Substitutions in a nanobody against a bacterial carrier domain-containing protein

The target was a bacterial carrier domain-containing protein, possibly a single domain of it: MPILHDMDAILREELGRRNCFPEHIQPEDQLTSLGFDSSSVLRVISVMEEHYELDYEKMTDGLWTVADLLRLISSK

The starting nanobody, numbered sequentially along its chain, was: QVQLQESGGGLVQPGGSLRLSCAASGSISKIKRMGWYRQDPGKGRELVALIFSPGTIGYAGSVKGRFTISRDNAKNTVYLEMSSLKPEDTAVYYCNARARLLDGSSRKFWGQGTQVTVSS

Predicted structure:
Amino acid sequence: MPILHDMDAILREELGRRNCFPEHIQPEDQLTSLGFDSSSVLRVISVMEEHYELDYEKMTDGLWTVADLLRLISSK
Amino acid sequence: QVQLQESGGGLVQPGGSLRLSCAASGSISKIKRMGWYRQDPGKGRELVALIFSPGTIGYAGSVKGRFTISRDNAKNTVYLEMSSLKPEDTAVYYCNARARLLDGSSRKFWGQGTQVTVSS
Repeated sequence: MPILHDMDAILREELGRRNCFPEHIQPEDQLTSLGFDSSSVLRVISVMEEHYELDYEKMTDGLWTVADLLRLISSK
Repeated sequence: QVQLQESGGGLVQPGGSLRLSCAASGSISKIKRMGWYRQDPGKGRELVALIFSPGTIGYAGSVKGRFTISRDNAKNTVYLEMSSLKPEDTAVYYCNARARLLDGSSRKFWGQGTQVTVSS
């Protein structure tokens, strides 16, 4: 799934060399379980803005998963 | 065709408070999100806080609990209430917005910056 691969690259770059990052991310992975906090999630969204059109109506108030980030990406 | 006008910066002692404002004007159809970055001399700009069009808010960890972002949609204005200020909060604070213009395009805009200095 090419977009999941692109998302994996963005997430790895944001965290740097962290031992807790899995070999393959899954859509259901919670970002906090991958080592992200509110600060780093906000930075990921900022990076995503450079590569994709985002639909901010799909922002979540709760815990973020990888699928939640993918949902932000507009198909348009 | 869009201008961001910041105000409210200044010199304050540690533990003090400031309120920054940023008003967006021009050929705007919709503000998609607005917020604040800051920059120390010789460094890149650091994200401080964003408010997105649905109302979702995000803060950098270093300011969470001390800074509050809010907006007035009628005025296309975003505010940053800064309290419990520390010397490390000293920076130029830049307003940033992503907006859809009346011509249908979406663009990112920066203000000119306002200096905040926290010093005893």

All structures and outcomes below were computed, and none was tested by experiment.

Round 1 made the substitution Phe52→Leu in the nanobody's CDR2, where the phenyl ring lay against the target's Leu42, Ile45, Tyr56 and Met59. The variant was predicted to bind worse than the starting design, which remained the reference. It could not be placed reliably on the target. Leucine is also hydrophobic, but it probably lacked the broad, flat face needed to cover this patch.

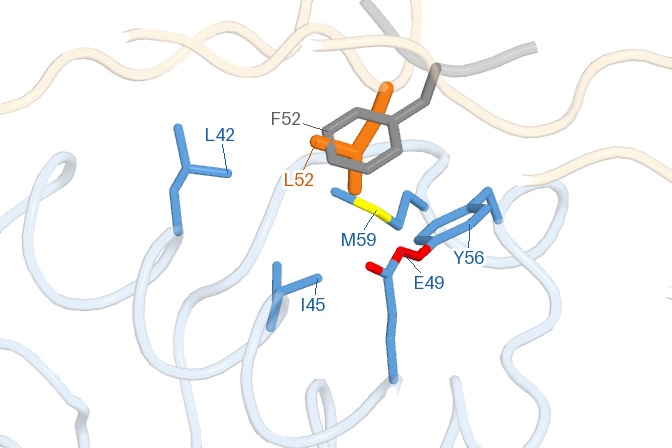
Phe52→Leu near target Leu42, Ile45, Glu49, Tyr56 and Met59, with the old side chain gray, the new one orange and target residues blue. Only one of the repeated predictions is pictured each time, with dashes for its possible hydrogen bonds; the description keeps to bonds found in a majority of the models.

Round 2 tested Arg33→Asn/Thr56→Ile. Arg33, in CDR1, formed a salt bridge with target Glu49 and rested on Tyr56, while Thr56, in CDR2, touched target Met59. The modelled interface deteriorated sharply, and the pair was dropped. No dependable pose emerged, and the loss could not be assigned to either substitution.

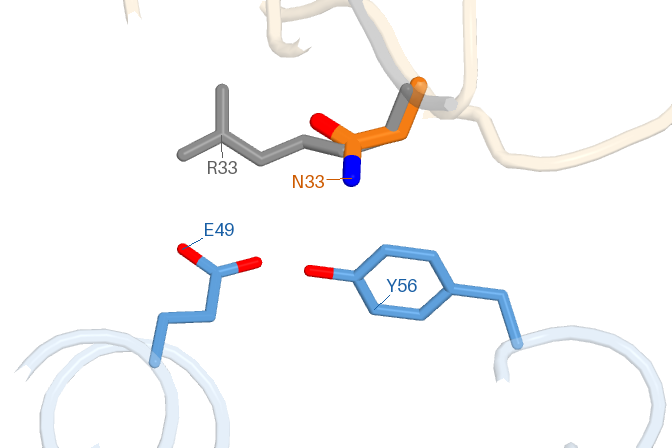
Arg33→Asn near target Glu49 and Tyr56, with the variant laid onto the earlier design's pose.

In round 3, Pro54→Ile replaced a CDR2 proline that sat against the target's Tyr56 and Glu57. This was predicted to be harmful and was not kept. The binding mode became uncertain. Proline restricts the backbone, so its removal may have loosened the loop that also carried Phe52.

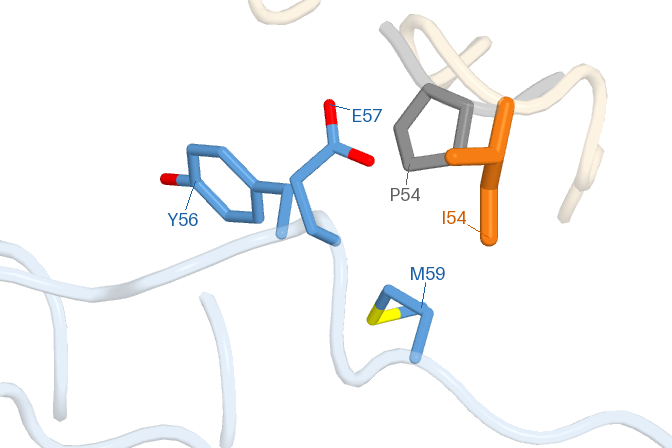
Pro54→Ile near target Tyr56, Glu57 and Met59.

Round 4 combined Phe52→Leu/Gly58→Arg, changing the ring on the hydrophobic patch and a CDR2 glycine that only grazed target Leu42. The pair was far inferior by the score and was discarded. With no trustworthy pose, the cause was unclear, although a bulky, charged arginine beside the patch may have added to the cost already seen for leucine.

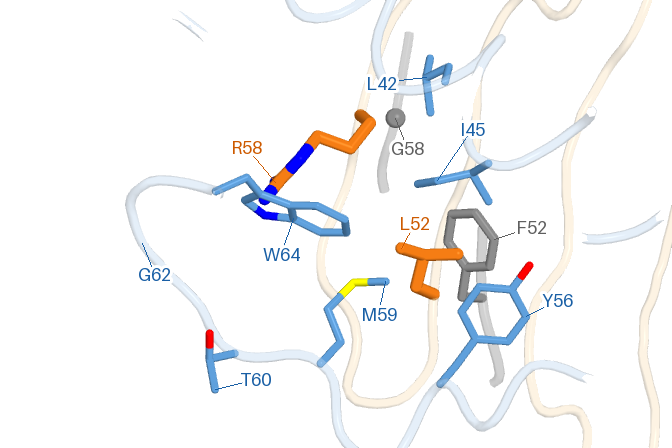
Phe52→Leu/Gly58→Arg near target Leu42, Ile45, Tyr56, Met59, Thr60, Gly62 and Trp64.

Round 5 tried Arg33→Ser, shortening the side chain that reached the target's Glu49 and Tyr56. Predicted binding was worse, so the reference stood. The variant found no well-defined position on the target, which suggested that the starting design drew some support from this arginine.

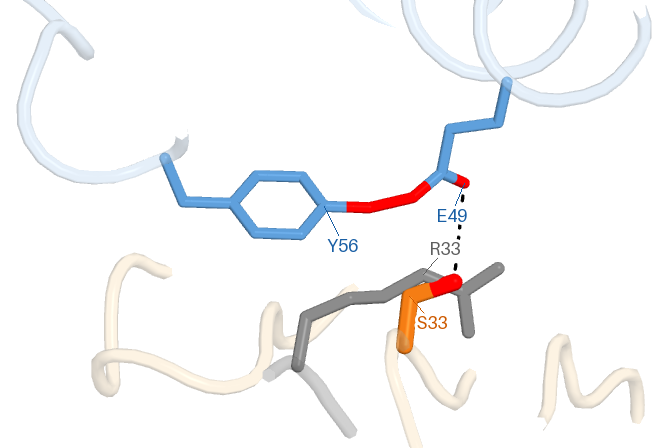
Arg33→Ser near target Glu49 and Tyr56.

In round 6, Arg33→Tyr/Arg98→Gln replaced the arginines of CDR1 and CDR3 that shared target Glu49 as a salt-bridge partner. The modelled interface deteriorated, and neither substitution was retained. The pose was again unresolved. Removing so much positive charge opposite an acidic surface might have been responsible, but the separate effects were unknown.

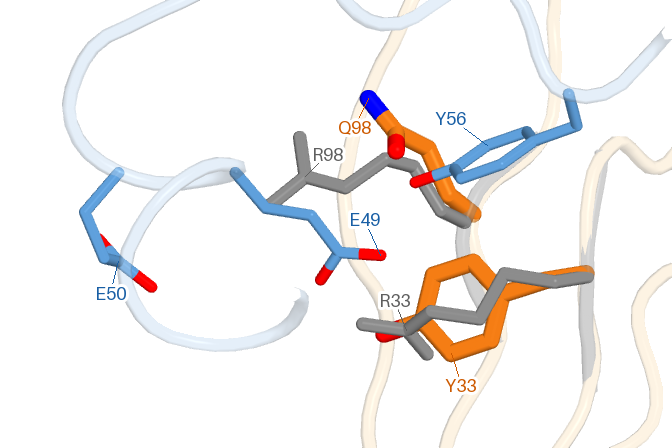
Arg33→Tyr/Arg98→Gln near target Glu49, Glu50 and Tyr56, with the variant laid onto the earlier design's pose.

Round 7 introduced Arg98→Val, removing the CDR3 salt bridge to target Glu49. The substitution was predicted to be helpful, and this variant became the reference. Val98 only brushed the target's Glu49 and Tyr56, but the nanobody's Lys108 gained a salt bridge to Glu49, and its Lys32 a hydrogen bond to the backbone of target Leu54. A compact residue may have eased crowding among the positive side chains and let the neighbors settle.

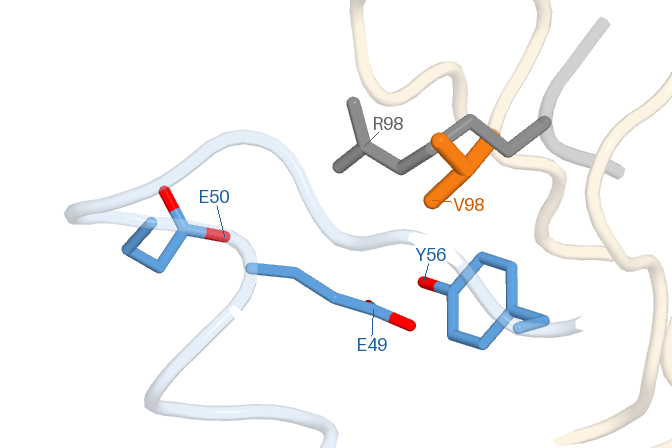
Arg98→Val near target Glu49, Glu50 and Tyr56.

Round 8 examined Ser106→Thr in CDR3, where the serine was hydrogen-bonded to target Glu53. It was predicted to be harmless but brought no gain, and was left out. Threonine kept the bond through its own hydroxyl, and its extra methyl group apparently mattered little.

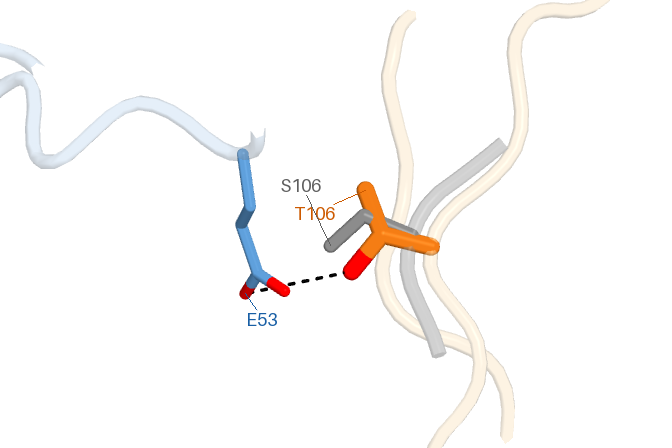
Ser106→Thr near target Glu53.

Round 9 paired Ser53→Gln/Lys108→Ser. Ser53, in CDR2, made a hydrogen bond to target Glu57, and Lys108, in CDR3, formed salt bridges with Glu49 and Glu50. This variant was predicted to bind far worse and was rejected. It had no reliable pose. With Arg98 already gone, this reference may have depended on the lysine's charge, although the glutamine could also have contributed.

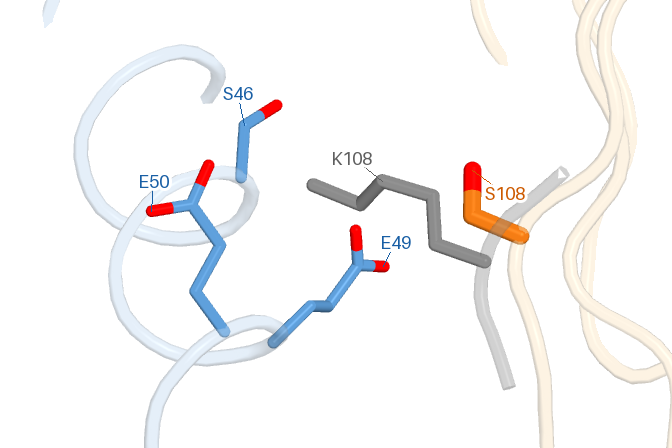
Lys108→Ser near target Ser46, Glu49 and Glu50.

In round 10, Phe52→His/Ser106→Gly altered the ring over the target's hydrophobic patch and removed the hydroxyl bonded to target Glu53. By the score the pair was much inferior, and the reference was unchanged. The complex could not be modelled with confidence. A smaller, polar imidazole would be expected to suit leucine, isoleucine and methionine poorly, but the glycine's share was not separated.

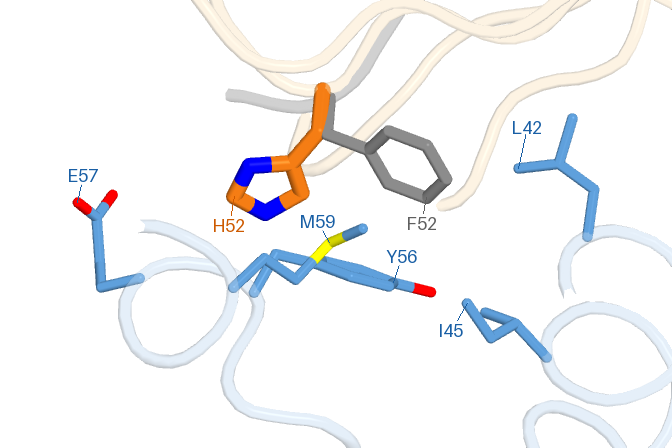
Phe52→His near target Leu42, Ile45, Tyr56, Glu57 and Met59, with the variant laid onto the earlier design's pose.

Round 11 made Ser105→Arg at a CDR3 position without lasting contact with the target. Predicted binding was essentially unchanged, and serine stayed. Arginine found no steady partner either, so the added charge was probably too far from the acidic residues to matter.

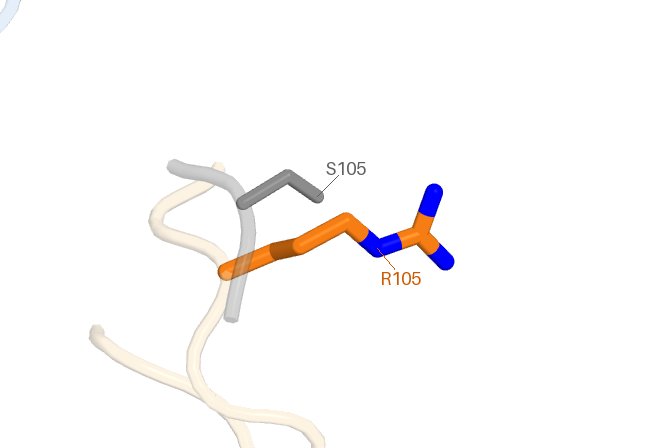
Ser105→Arg, with no target residue close enough to be drawn.

Round 12 applied Arg33→Ser/Thr56→Ile to the Val98 reference. Arg33 still bridged to target Glu49 and leaned on Tyr56, and Thr56 touched target Met59. The modelled interface improved greatly, and the variant became the new reference. Ser33 formed a hydrogen bond to Glu49, while Ile56 lay against the target's Tyr56 as well as Met59. The nanobody's Lys32 shifted from target Leu54 and Tyr56 to rest on Glu49 and bond to the backbone of Glu49 and Tyr52, and its Lys30 lost a salt bridge to target Glu57.

Isoleucine plausibly extended the hydrophobic cover, while serine left room for Lys32. Neither could take sole credit: Arg33→Ser alone had been unfavorable in the starting design, as had Thr56→Ile together with Asn33. Their value evidently depended on the surrounding residues, perhaps including Val98.

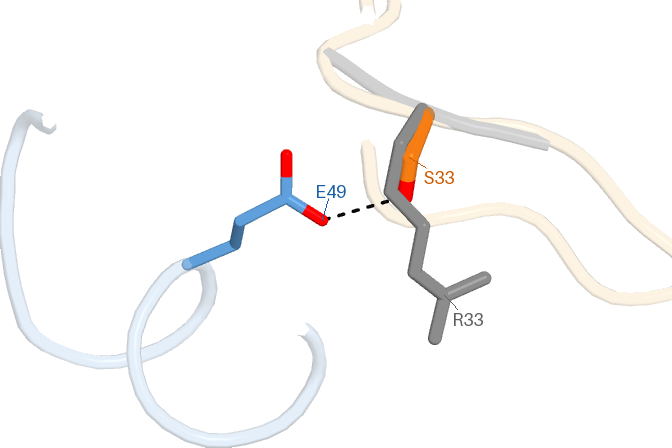
Arg33→Ser near target Glu49, with the old binder laid onto the new pose.

Round 13 tested Ile57→Ala/Lys108→Ser. Ile57, in CDR2, had no persistent target contact, whereas Lys108 now lay along the target's Ser46 and Glu50, with a hydrogen bond to the former and a salt bridge to the latter. The pair was about level by the score and was not adopted. Ala57 stayed clear of the target, and the nanobody's Ile56 lost touch with Met59. Ser108 rested on Glu50 and made a backbone hydrogen bond with it, perhaps offsetting the lost charge.

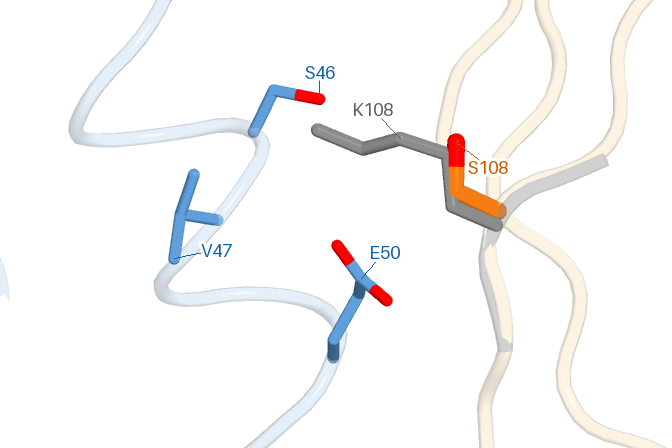
Lys108→Ser near target Ser46, Val47 and Glu50.

In round 14, Ser106→Asn changed a residue that now sat against target Glu50. The modelled interface neither improved nor deteriorated appreciably, so serine was retained. Asparagine kept that contact and added a hydrogen bond to target Glu53. Such a bond may gain little if it merely replaces bonds to water.

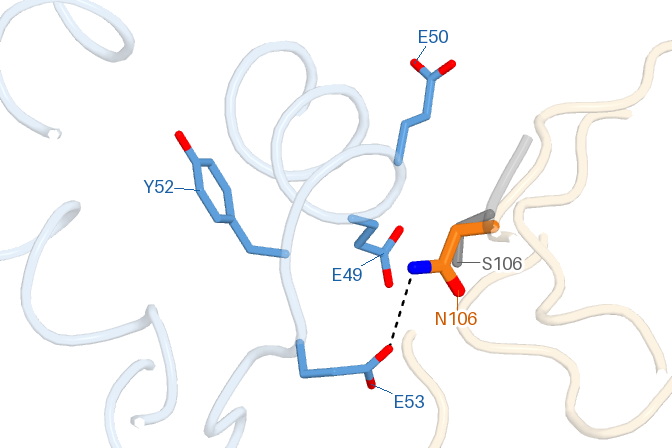
Ser106→Asn near target Glu49, Glu50, Tyr52 and Glu53.

Round 15 joined Ser106→Thr/Lys108→Ser, at CDR3 positions that both touched target Glu50, with the lysine also bonded to Ser46. The combination was predicted to be harmful and was set aside. Both new residues still lay against Glu50, but the salt bridge and the bond to Ser46 were gone. That loss was an incomplete explanation, since round 13 had tolerated the same serine.

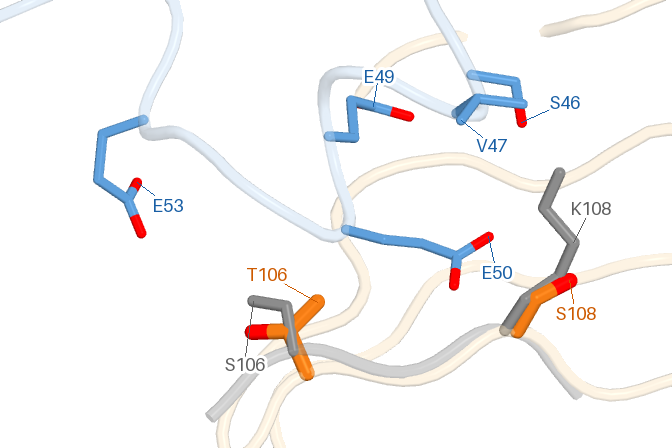
Ser106→Thr/Lys108→Ser near target Ser46, Val47, Glu49, Glu50 and Glu53.

Round 16 made Ser53→Gln alone, at a position now in only slight contact with target Tyr56. The variant was predicted to bind about as well as the reference and did not replace it. Glutamine settled on Tyr56 and hydrogen-bonded to target Glu57, but the nanobody's Pro54 lost its hold on Tyr56. The gains and the loss may have cancelled.

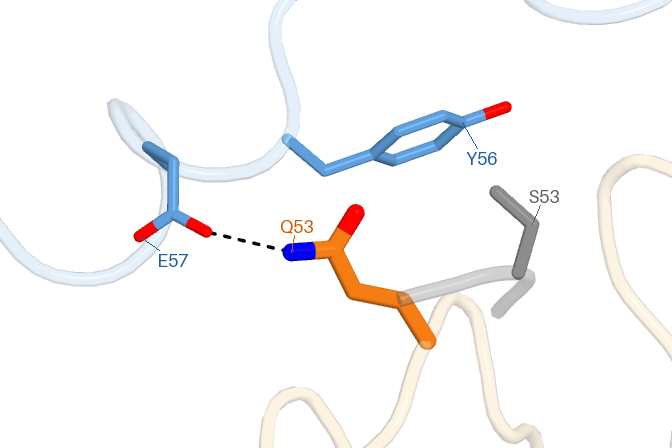
Ser53→Gln near target Tyr56 and Glu57.

Round 17 isolated Lys108→Ser, removing the amine that engaged the target's Ser46 and Glu50. It was predicted to be harmless, with no advantage, and lysine stayed. Serine merely rested against Glu50, so the salt bridge appeared dispensable in this reference. Ser53→Gln and Lys108→Ser were thus each tolerated here, although together they had been costly before the round 12 rearrangement.

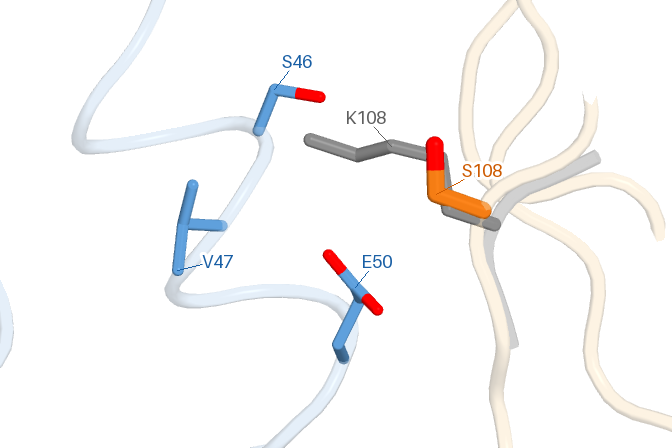
Lys108→Ser near target Ser46, Val47 and Glu50.

The best design overall came from round 12 and carried Arg33→Ser/Thr56→Ile/Arg98→Val. It was predicted to bind far better than the starting design, with moderate confidence in the modelled interface. Its sequence was: QVQLQESGGGLVQPGGSLRLSCAASGSISKIKSMGWYRQDPGKGRELVALIFSPGIIGYAGSVKGRFTISRDNAKNTVYLEMSSLKPEDTAVYYCNAVARLLDGSSRKFWGQGTQVTVSS

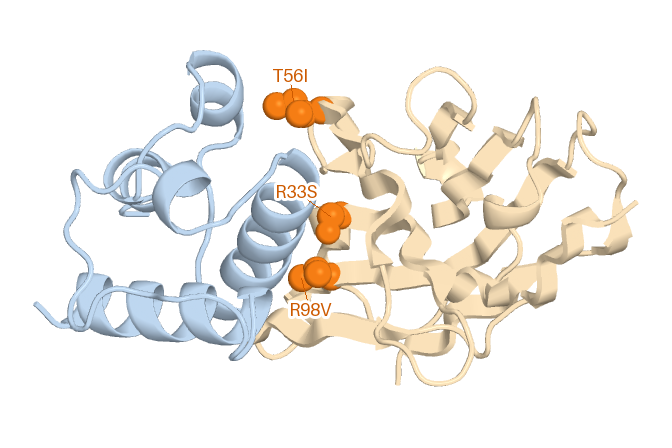
The whole final complex, with the target pale blue, the nanobody pale orange and the side chains that differ from the start as orange spheres.

Against this largely helical site, the predictions favored hydrophobic cover for the target's Leu42, Ile45, Tyr56 and Met59. The nanobody supplied it with Phe52 at the center, Pro54 and Ile56 on the tyrosine side, and Leu47 and Leu50 over Leu42, while its framework Tyr37 lay against target Arg43. Every variant with leucine or histidine at position 52, or isoleucine at 54, fared worse.

At the target's acidic Glu49, Glu50 and Glu53, the predictions favored a compact Val98 and, with Val98 and Ile56 present, a small hydrogen-bonding Ser33 over the original arginines. Positive charge came from the nanobody's Lys32 and Arg100, which paired with Glu53 but were never varied, and from Lys108, which could be exchanged alone but was better kept when position 106 also changed. Extra polar contacts at 53 or 106, and added charge at 105, brought no predicted benefit. The changes to avoid were those that shrank the hydrophobic cover or returned long arginines to the space around Glu49.